User: The target is the PAAR motif-containing protein from Bacteria. Every structure and outcome discussed here is computed by a structure prediction model; none has been measured in an assay.
Target sequence: MSDLVIIDGDQAMFMTAFGAAIVLVGPGKLSGTGKSTINGKKICLEGDEKKVEVPGCMYTTPQYIIPGIGTLKIDALGGDQTSKNVKDSGKGIILKGGQFTAKFEVQSPAKDPSVAPAPPQPDSTSSYSGQGNFITTNTKVKAD
Starting binder: QKFYFELDFEDFEDFFDDEEFREIFEEFAERVDEGELSESFRKQLKEFLKFRLKEIKKRFKGNIERQQKIFIEVLKALIAYLKFIISQ

Computed backbone of the complex, before any changes:
């Protein structure tokens, strides 16, 4: 039920598999907007995860093997990643929990070279779904 | 430690007779070392290369020259990417 509160500066870590896509991931960084603080850092509230972006990540799929580029985002918090009983500023508090749903938005598509000498064909998929988790420096303070 | 030596050369030995491949592969490995990248990111690069090479060999089975050309394009894309992130 209760879990560690996510605070300003904590990281969103992404798994590399996004369905058929494999993404070269990097960490996202959360900015907390809560009024309450832990160790001088604002807590993160529902909605703060929507501002997390990791641009410039490379990806391929089994068909589209010349790498493309896109942006990692948090698509939805897991059910165990928001407080149920405690709020700040009228919003739920982001908790560590298990996993969130991630989204990889394609900006420059990966390409399929199998039709050479014809030009490589671009991946038409605009986004891929994946998963990630939070890493926090808050080792003590929980909420529910 | 040099990224070049972290790789399993058995995976790439079919291509090392080609001068262009050796030059691009060495440049890629040097860019990885130059970047002082995290251990986690270096592991991602190794798994990425291994997985993509396996898929290229499977898709273009029996055509070593085509496998090599495509893998060179993958390495060139990675070199360009590494140059970008290192410059940040």
């Amino acid at each position: 039920m209760s879990d560690l509160v996510i605070i300003d500066g904590d990281q969103a870590m992404f798994m590399t598999a996004f369905g058929a896509a494999i993404v070269l991931v990097g960490p996202g960084k959360l900015s907390g907007t809560g009024k309450s603080t832990i160790n001088g850092k604002k807590i993160c509230l529902e909605g703060d995860e929507k501002k997390v972006e990791v641009p410039g990540c490379m990806y391929t799929t089994p068909q589209y093997i010349i790498p493309g580029i896109g942006t990692l985002k948090i698509d939805a918090l897991g059910g165990d990643q928001t407080s149920k009983n405690v709020k700040d500023s009228g919003k739920g508090i982001i908790l560590k929990g298990g996993q969130f749903t991630a989204k990889f938005e394609v900006q420059s598509p990966a390409k399929d070279p199998s039709v050479a000498p014809a030009p490589p064909q671009p991946d038409s998929t605009s986004s891929y779904s994946g998963q990630g988790n939070f890493i926090t420096t808050n080792t003590k303070v929980k909420a529910d | 430690q040099k990224f070049y030596f972290e790789l399993d050369f058995e995976d790439f030995e079919d291509f090392f007779d080609d001068e262009e491949f050796r030059e691009i592969f060495e440049e890629f490995a040097e860019r990885v070392d130059e970047g002082e990248l995290s251990e986690s990111f270096r592991k991602q690069l190794k798994e990425f290369l291994k997985f993509r090479l396996k898929e290229i060999k499977k898709r273009f089975k029996g055509n070593i020259e085509r496998q090599q050309k495509i893998f060179i394009e993958v390495l060139k894309a990675l070199i360009a990417y590494l140059k970008f992130i290192i410059s940040q």
The first round is Y81L, on the binder's helix 4. How does it do?

Advisor: It ranks level with the starting design, so the start remains the reference. Y81 makes an H-bond to the backbone of the target's G56 and packs against M58. The model finds no reliable position for L81. Leucine cannot make that side-chain H-bond, yet the prediction shows no penalty, and the contacts don't explain why.

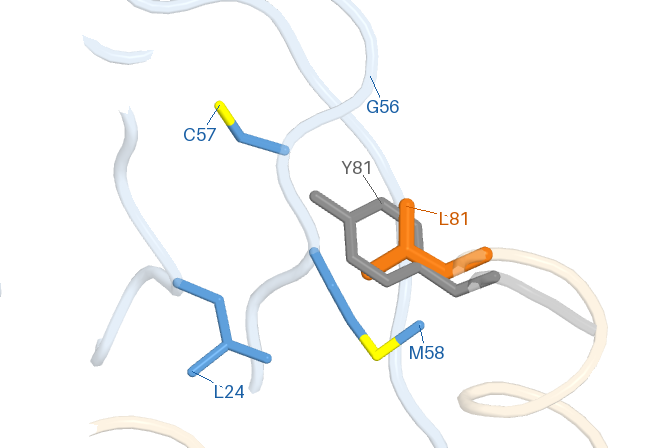
Close-up of Y81L, with the old side chain in gray, the new one in orange and the target's L24, G56, C57 and M58 in blue. The close-ups each come from a single predicted structure, whose polar contacts are dashed; the text counts only contacts that most of the models share.

User: Next is F48L, on helix 3. What does swapping the ring for a smaller side chain do?

Advisor: It comes out far ahead in the prediction, and F48L becomes the reference. F48 packs on the target's L24 and T60; L48 packs on I22 and L24. Nearby, R52 and E55 of the binder both gain packing on the target's P62, while Q44 loses its packing on V25. Perhaps the more compact leucine suits this greasy patch better than the bulky ring.

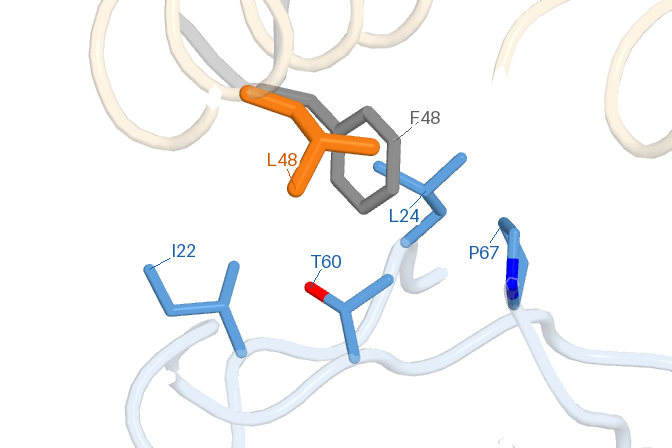
Close-up of F48L with the target's I22, L24, T60 and P67.

User: The following round joins two helix 3 changes, R52Y + E55D. Where does the pair land?

Advisor: Far behind the reference, which stays put. Before the change, R52 H-bonds to the target's T60, both side chain and backbone, and packs on T60, T61 and P62, while E55 packs on P62. Neither Y52 nor D55 has a dependable modelled position. Losing the arginine's polar contacts may contribute, but the two changes came together, so neither can be blamed alone.

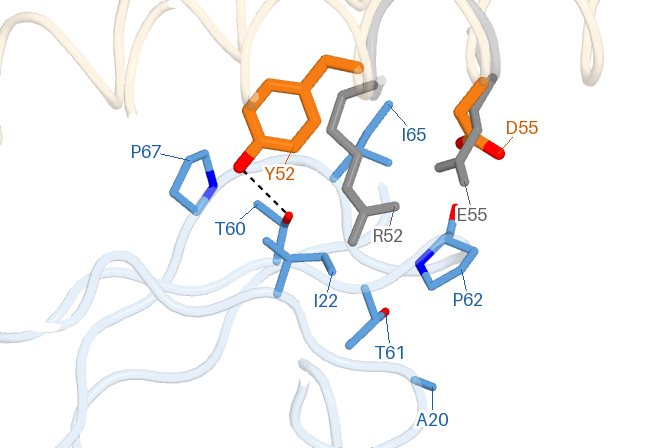
Close-up of R52Y + E55D with the target's A20, I22, T60, T61, P62, I65 and P67.

User: E55N changes position 55 by itself. Does it alter the ranking?

Advisor: Yes: predicted affinity is higher, and the reference now carries E55N as well as F48L. Both E55 and N55 pack on the target's P62, so the direct contact survives. The binder's R52 also gains packing on I22 and I65, though E73 loses its contact with I66. One inference is that a charge brings no benefit beside a proline, and neutral asparagine avoids it.

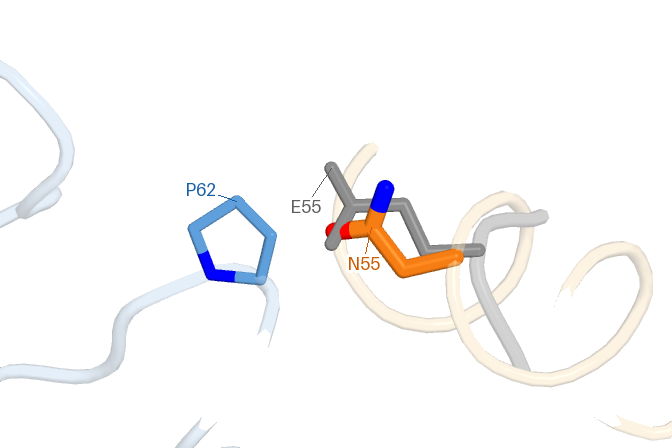
Close-up of E55N with the target's P62.

User: What about R59M, near the end of helix 3?

Advisor: No real difference shows in the prediction, and the reference is unchanged. R59 forms a salt bridge with the target's D112 and H-bonds to S114 and to the backbone of Q63. M59 has none of these and packs on Q63, P113 and S114 instead. The new packing may make up for the lost polar contacts, since methionine is long and greasy.

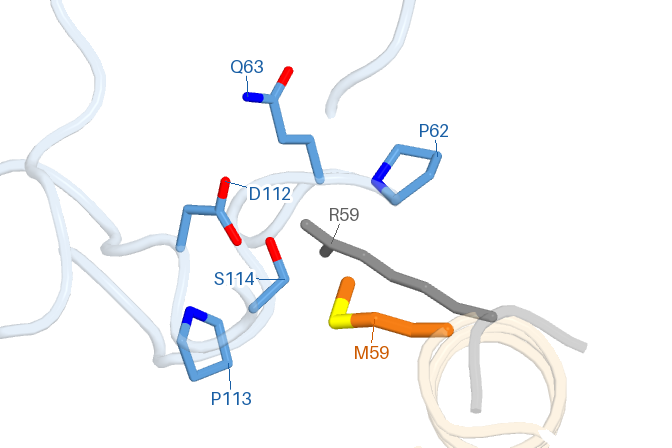
Close-up of R59M with the target's P62, Q63, D112, P113 and S114.

User: Two helix 4 changes come next, A77E + F84W. How does the pair fare?

Advisor: It comes out ahead, so both changes join the reference. A77 packs on the target's P67; E77 reaches both I66 and P67. F84 has no steady contact with the target, whereas W84 packs on G56. Both larger side chains may simply cover more of the target's surface, but this round cannot say which one matters, or whether both do.

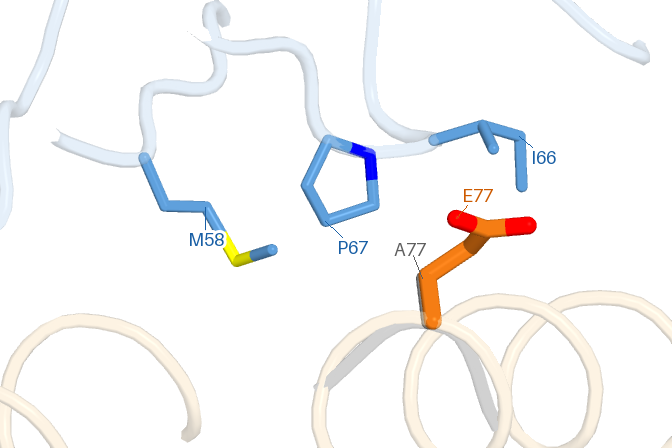
Close-up of A77E with the target's M58, I66 and P67.

User: Q44I puts a greasy side chain at position 44 on helix 3. What is its outcome?

Advisor: Predicted affinity is lower, and Q44 stays in the reference. Q44 packs on the target's T16, L24 and V25 and H-bonds to the backbone of V25. I44 keeps T16 and L24 but loses both contacts with V25. Isoleucine's side chain cannot form H-bonds, which probably accounts for part of the loss.

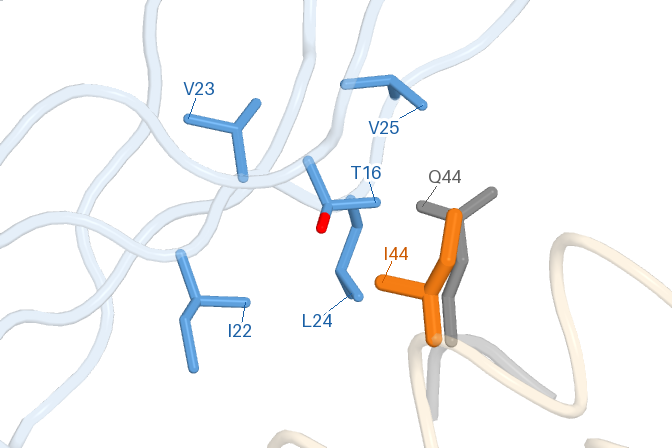
Close-up of Q44I with the target's T16, I22, V23, L24 and V25.

User: And V74S, which makes a helix 4 side chain smaller and polar?

Advisor: This one falls far behind, so V74 is kept. V74 packs on the target's I65 and P67; S74 has only a faint contact with P67. The binder's F51 gains packing on T60, T61 and P62, but R52 gives up its H-bonds to T60. Serine is likely too small and polar to replace valine against these greasy residues.

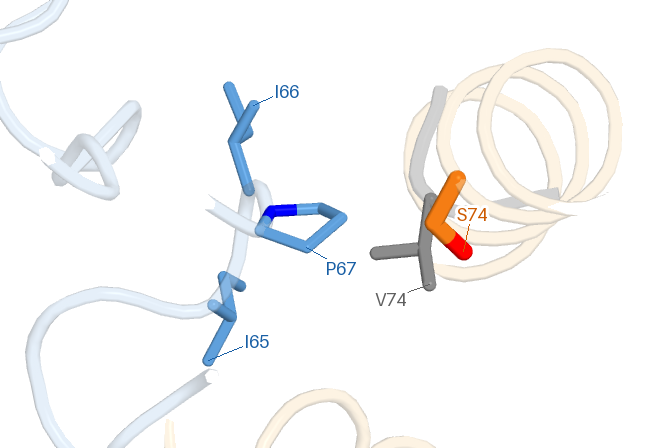
Close-up of V74S with the target's I65, I66 and P67.

User: Position 59 returns with R59K, which keeps the positive charge. Where does it rank?

Advisor: Far behind the reference, which keeps R59. In this reference, R59 H-bonds to S114 and to the backbone of P62 and Q63 on the target, along with its salt bridge to D112. K59 holds only the salt bridge. The lost H-bonds look like a cause, but M59 lacked them too and ranked level in an earlier background, so the contacts don't settle the matter.

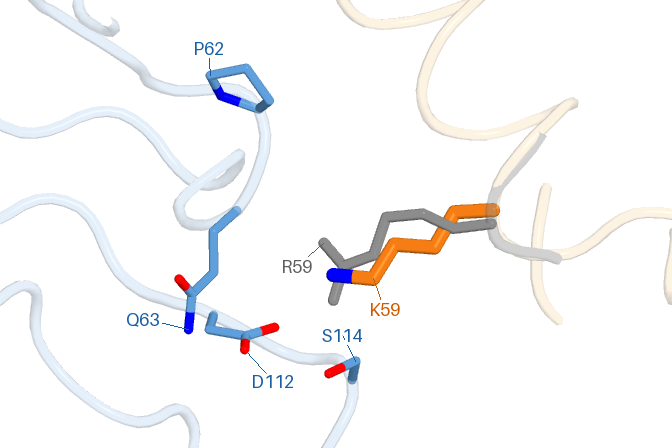
Close-up of R59K with the target's P62, Q63, D112 and S114.

User: How does I56Y, a larger aromatic on helix 3, compare?

Advisor: It comes out behind, and I56 remains. I56 packs on the target's I65. Y56 keeps that contact and adds P113, but the binder's N55 loses its packing on P62. The bulkier ring may disturb its neighbor, so an extra contact at one position need not mean a better prediction overall.

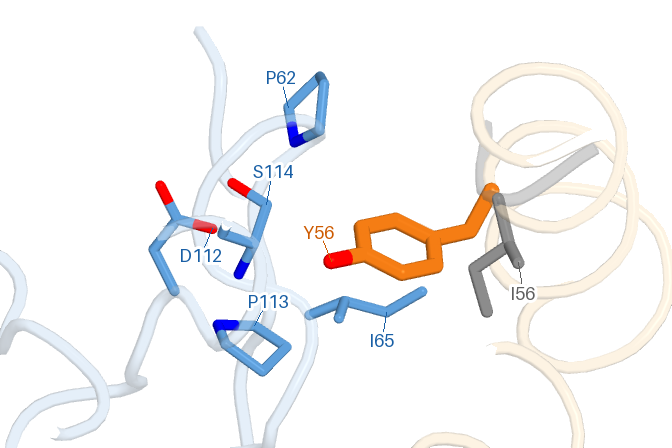
Close-up of I56Y with the target's P62, I65, D112, P113 and S114.

User: Position 44 is changed again, this time to tryptophan: Q44W. What happens?

Advisor: Predicted affinity is much lower, and the reference keeps Q44. The glutamine's packing on the target's T16, L24 and V25, and its H-bond to the backbone of V25, have no dependable replacement, because the model does not place W44 with confidence. Tryptophan is probably too large for this spot.

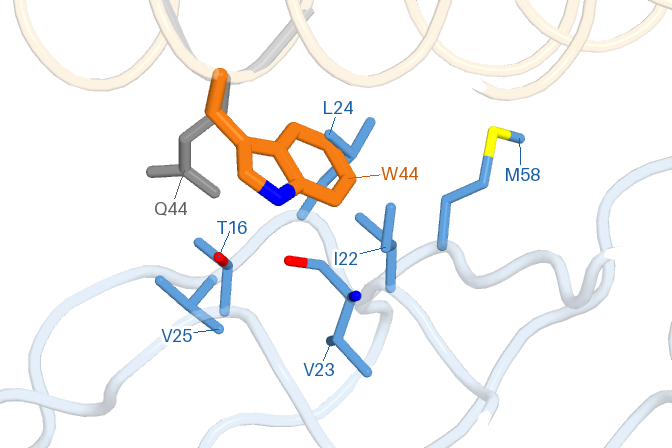
Close-up of Q44W, the variant laid onto the earlier design's pose, with the target's T16, I22, V23, L24, V25 and M58.

User: L48I swaps one greasy side chain for another of the same size. Does the prediction separate them?

Advisor: Clearly: L48I ranks far behind, and L48 stays. L48 packs on the target's L24, while I48 packs on both I22 and L24. By contacts alone, the isoleucine looks no worse, so they don't explain the drop. The two side chains do branch at different points, and shape may matter here as well as greasiness.

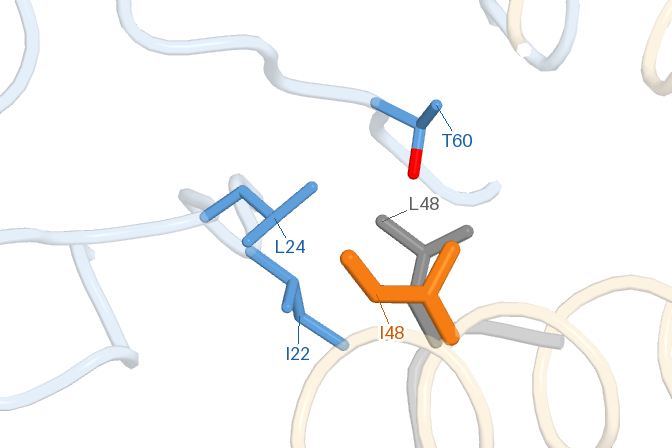
Close-up of L48I with the target's I22, L24 and T60.

User: The next change is L45P, within helix 3. What does it do?

Advisor: It drops far behind, leaving L45 in place. L45 makes only slight contact with the target's L24, and P45 has no reliable modelled position. So little direct contact is at stake that the likelier cause is the helix itself: proline tends to disrupt helices, and this one carries much of the interface.

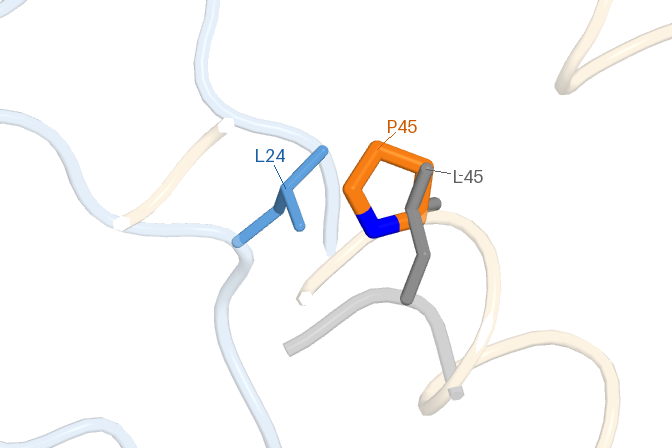
Close-up of L45P with the target's L24.

User: R52A trims position 52 down to alanine. How does that rank?

Advisor: Ahead of the reference, which now carries R52A too. R52 packs on the target's I22, T60, T61 and P62 and H-bonds to T60, both side chain and backbone. A52 has little more than a light touch on I65. Meanwhile the binder's L48 gains T60, and F51 gains T60 and T61. The small alanine may leave room for these greasy neighbors to pack.

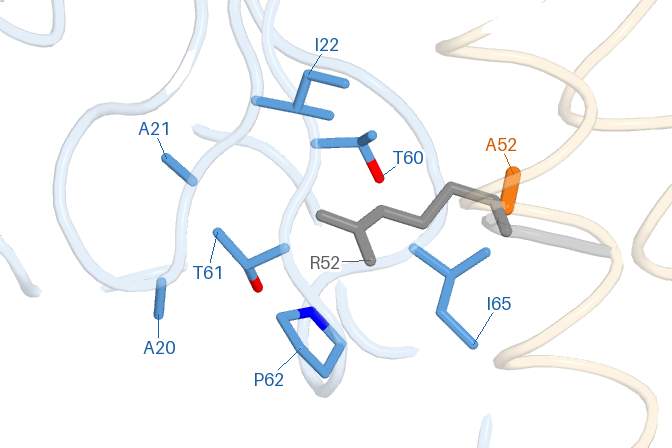
Close-up of R52A with the target's A20, A21, I22, T60, T61, P62 and I65.

User: With A52 in place, R59K + I70V is tried. What does the prediction say?

Advisor: The pair ranks level, so neither change is carried forward. K59 keeps the salt bridge with the target's D112 and packs on I65 and S114, but loses the arginine's H-bonds to S114 and to the backbone of Q63. I70 and V70 both pack on P113. Keeping the charge beside D112 may help the lysine hold its own.

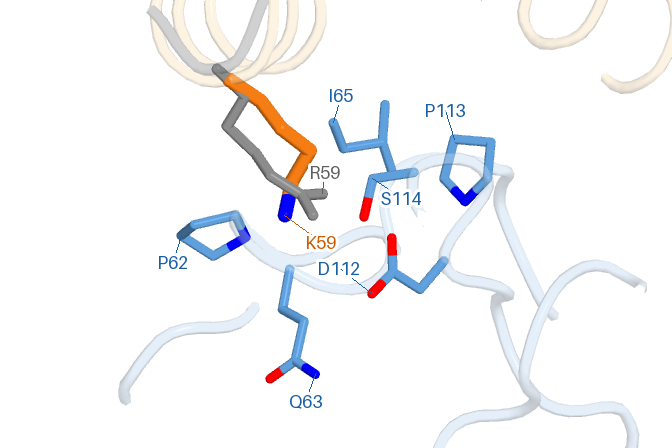
Close-up of R59K with the target's P62, Q63, I65, D112, P113 and S114.

User: A52E + V74E places two acidic residues at once. What is the result?

Advisor: Far behind the reference, which keeps A52 and V74. A52 barely meets the target's I65, while V74 packs on I65 and P67; neither glutamate is confidently placed. A charge set against greasy I65 and P67 is a plausible cause, though the round does not separate the two changes.

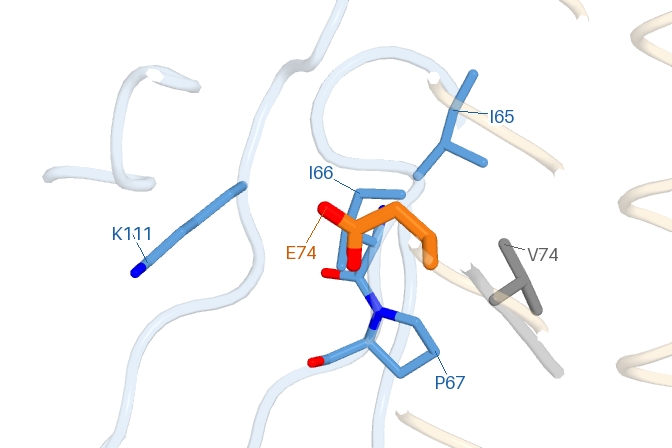
Close-up of V74E, the variant laid onto the earlier design's pose, with the target's I65, I66, P67 and K111.

User: How about E47G + R59K, both on helix 3?

Advisor: There is little to choose between the pair and the reference, which stands. E47 and G47 each make only marginal contact with the target's I22. K59 retains the H-bond to the backbone of Q63 and the salt bridge with D112, and packs on I65 and S114; the H-bond to S114 is gone. The main polar contacts survive, which may be why the ranking holds.

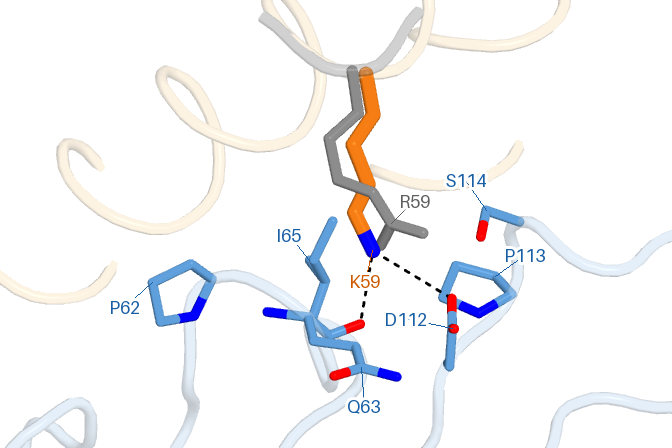
Close-up of R59K with the target's P62, Q63, I65, D112, P113 and S114.

User: And R59K alone, in this same reference?

Advisor: Level again, with R59 retained. K59 keeps its H-bond to the backbone of Q63 and its salt bridge with D112, and packs on S114, though the binder's V74 loses its contact with I65. The same change ranked far behind when position 52 was arginine, so its predicted effect seems to depend on the surrounding design.

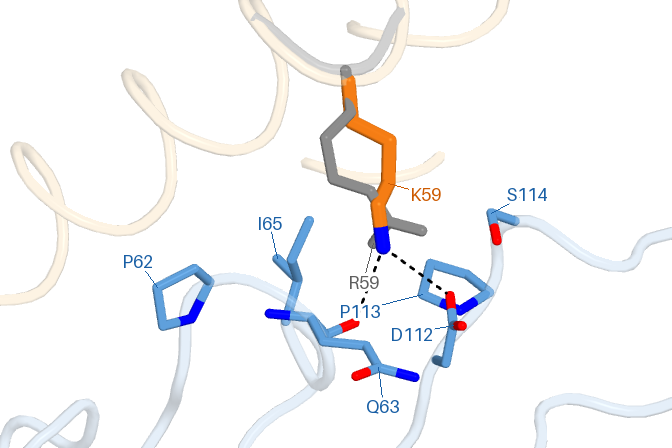
Close-up of R59K with the target's P62, Q63, I65, D112, P113 and S114.

User: What does E47G + I70V do?

Advisor: It too ranks about even with the reference, and neither change is adopted. G47 loses the faint contact E47 had with the target's I22. V70 keeps the packing on P113, and the binder's F60 gains a contact there. Valine is smaller than isoleucine but still greasy, which may be enough at this position.

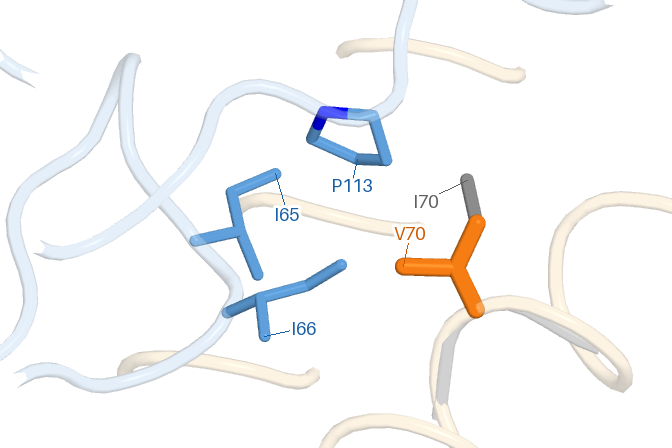
Close-up of I70V with the target's I65, I66 and P113.

User: Which design is the best overall?

Advisor: The one carrying F48L, R52A, E55N, A77E and F84W, which the prediction ranks far ahead of the start.
Best design: QKFYFELDFEDFEDFFDDEEFREIFEEFAERVDEGELSESFRKQLKELLKFALKNIKKRFKGNIERQQKIFIEVLKELIAYLKWIISQ

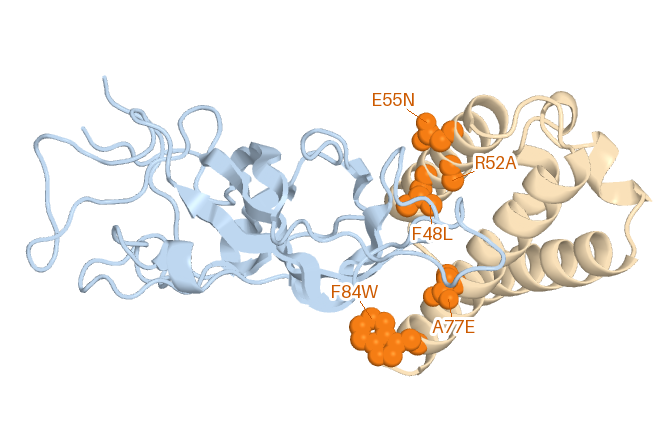
The whole complex, with the target in pale blue, the binder in pale orange and the side chains that differ from the start as orange spheres.

User: So what does this target want from a binder?

Advisor: The predictions favor two helices that set greasy side chains against a largely greasy surface, with a few polar contacts around them. On helix 3, L48 meets the target's L24 and T60, and both phenylalanine and isoleucine rank far lower there. F51 covers I22, T60, T61 and P62, and I56 meets I65, where a larger tyrosine does worse. On helix 4, V74 packs on I65 and P67 and should stay greasy: serine fails clearly, and glutamate fails in a pair. I70 packs on P113, and valine seems to serve as well, though it was only tried alongside other changes.

Position 44 favors glutamine, which packs while H-bonding to the backbone of V25; isoleucine and tryptophan both fall behind. Position 52 favors a small alanine over arginine, while tyrosine and glutamate fail there only in pairs. At 55, neutral asparagine beats glutamate. Position 59 is more forgiving: arginine pairs with D112, and lysine matches it in the later design but not in the earlier one. Y81 packs on L24, G56, M58 and I69 in the best design, but leucine ranked level at the start, so its importance is unsettled. E77 and W84 helped as a pair, with the credit unassigned.

What to avoid, by these predictions, is proline within helix 3, oversized side chains at 44 and 56, and polar or charged ones facing I65 and P67 from position 74.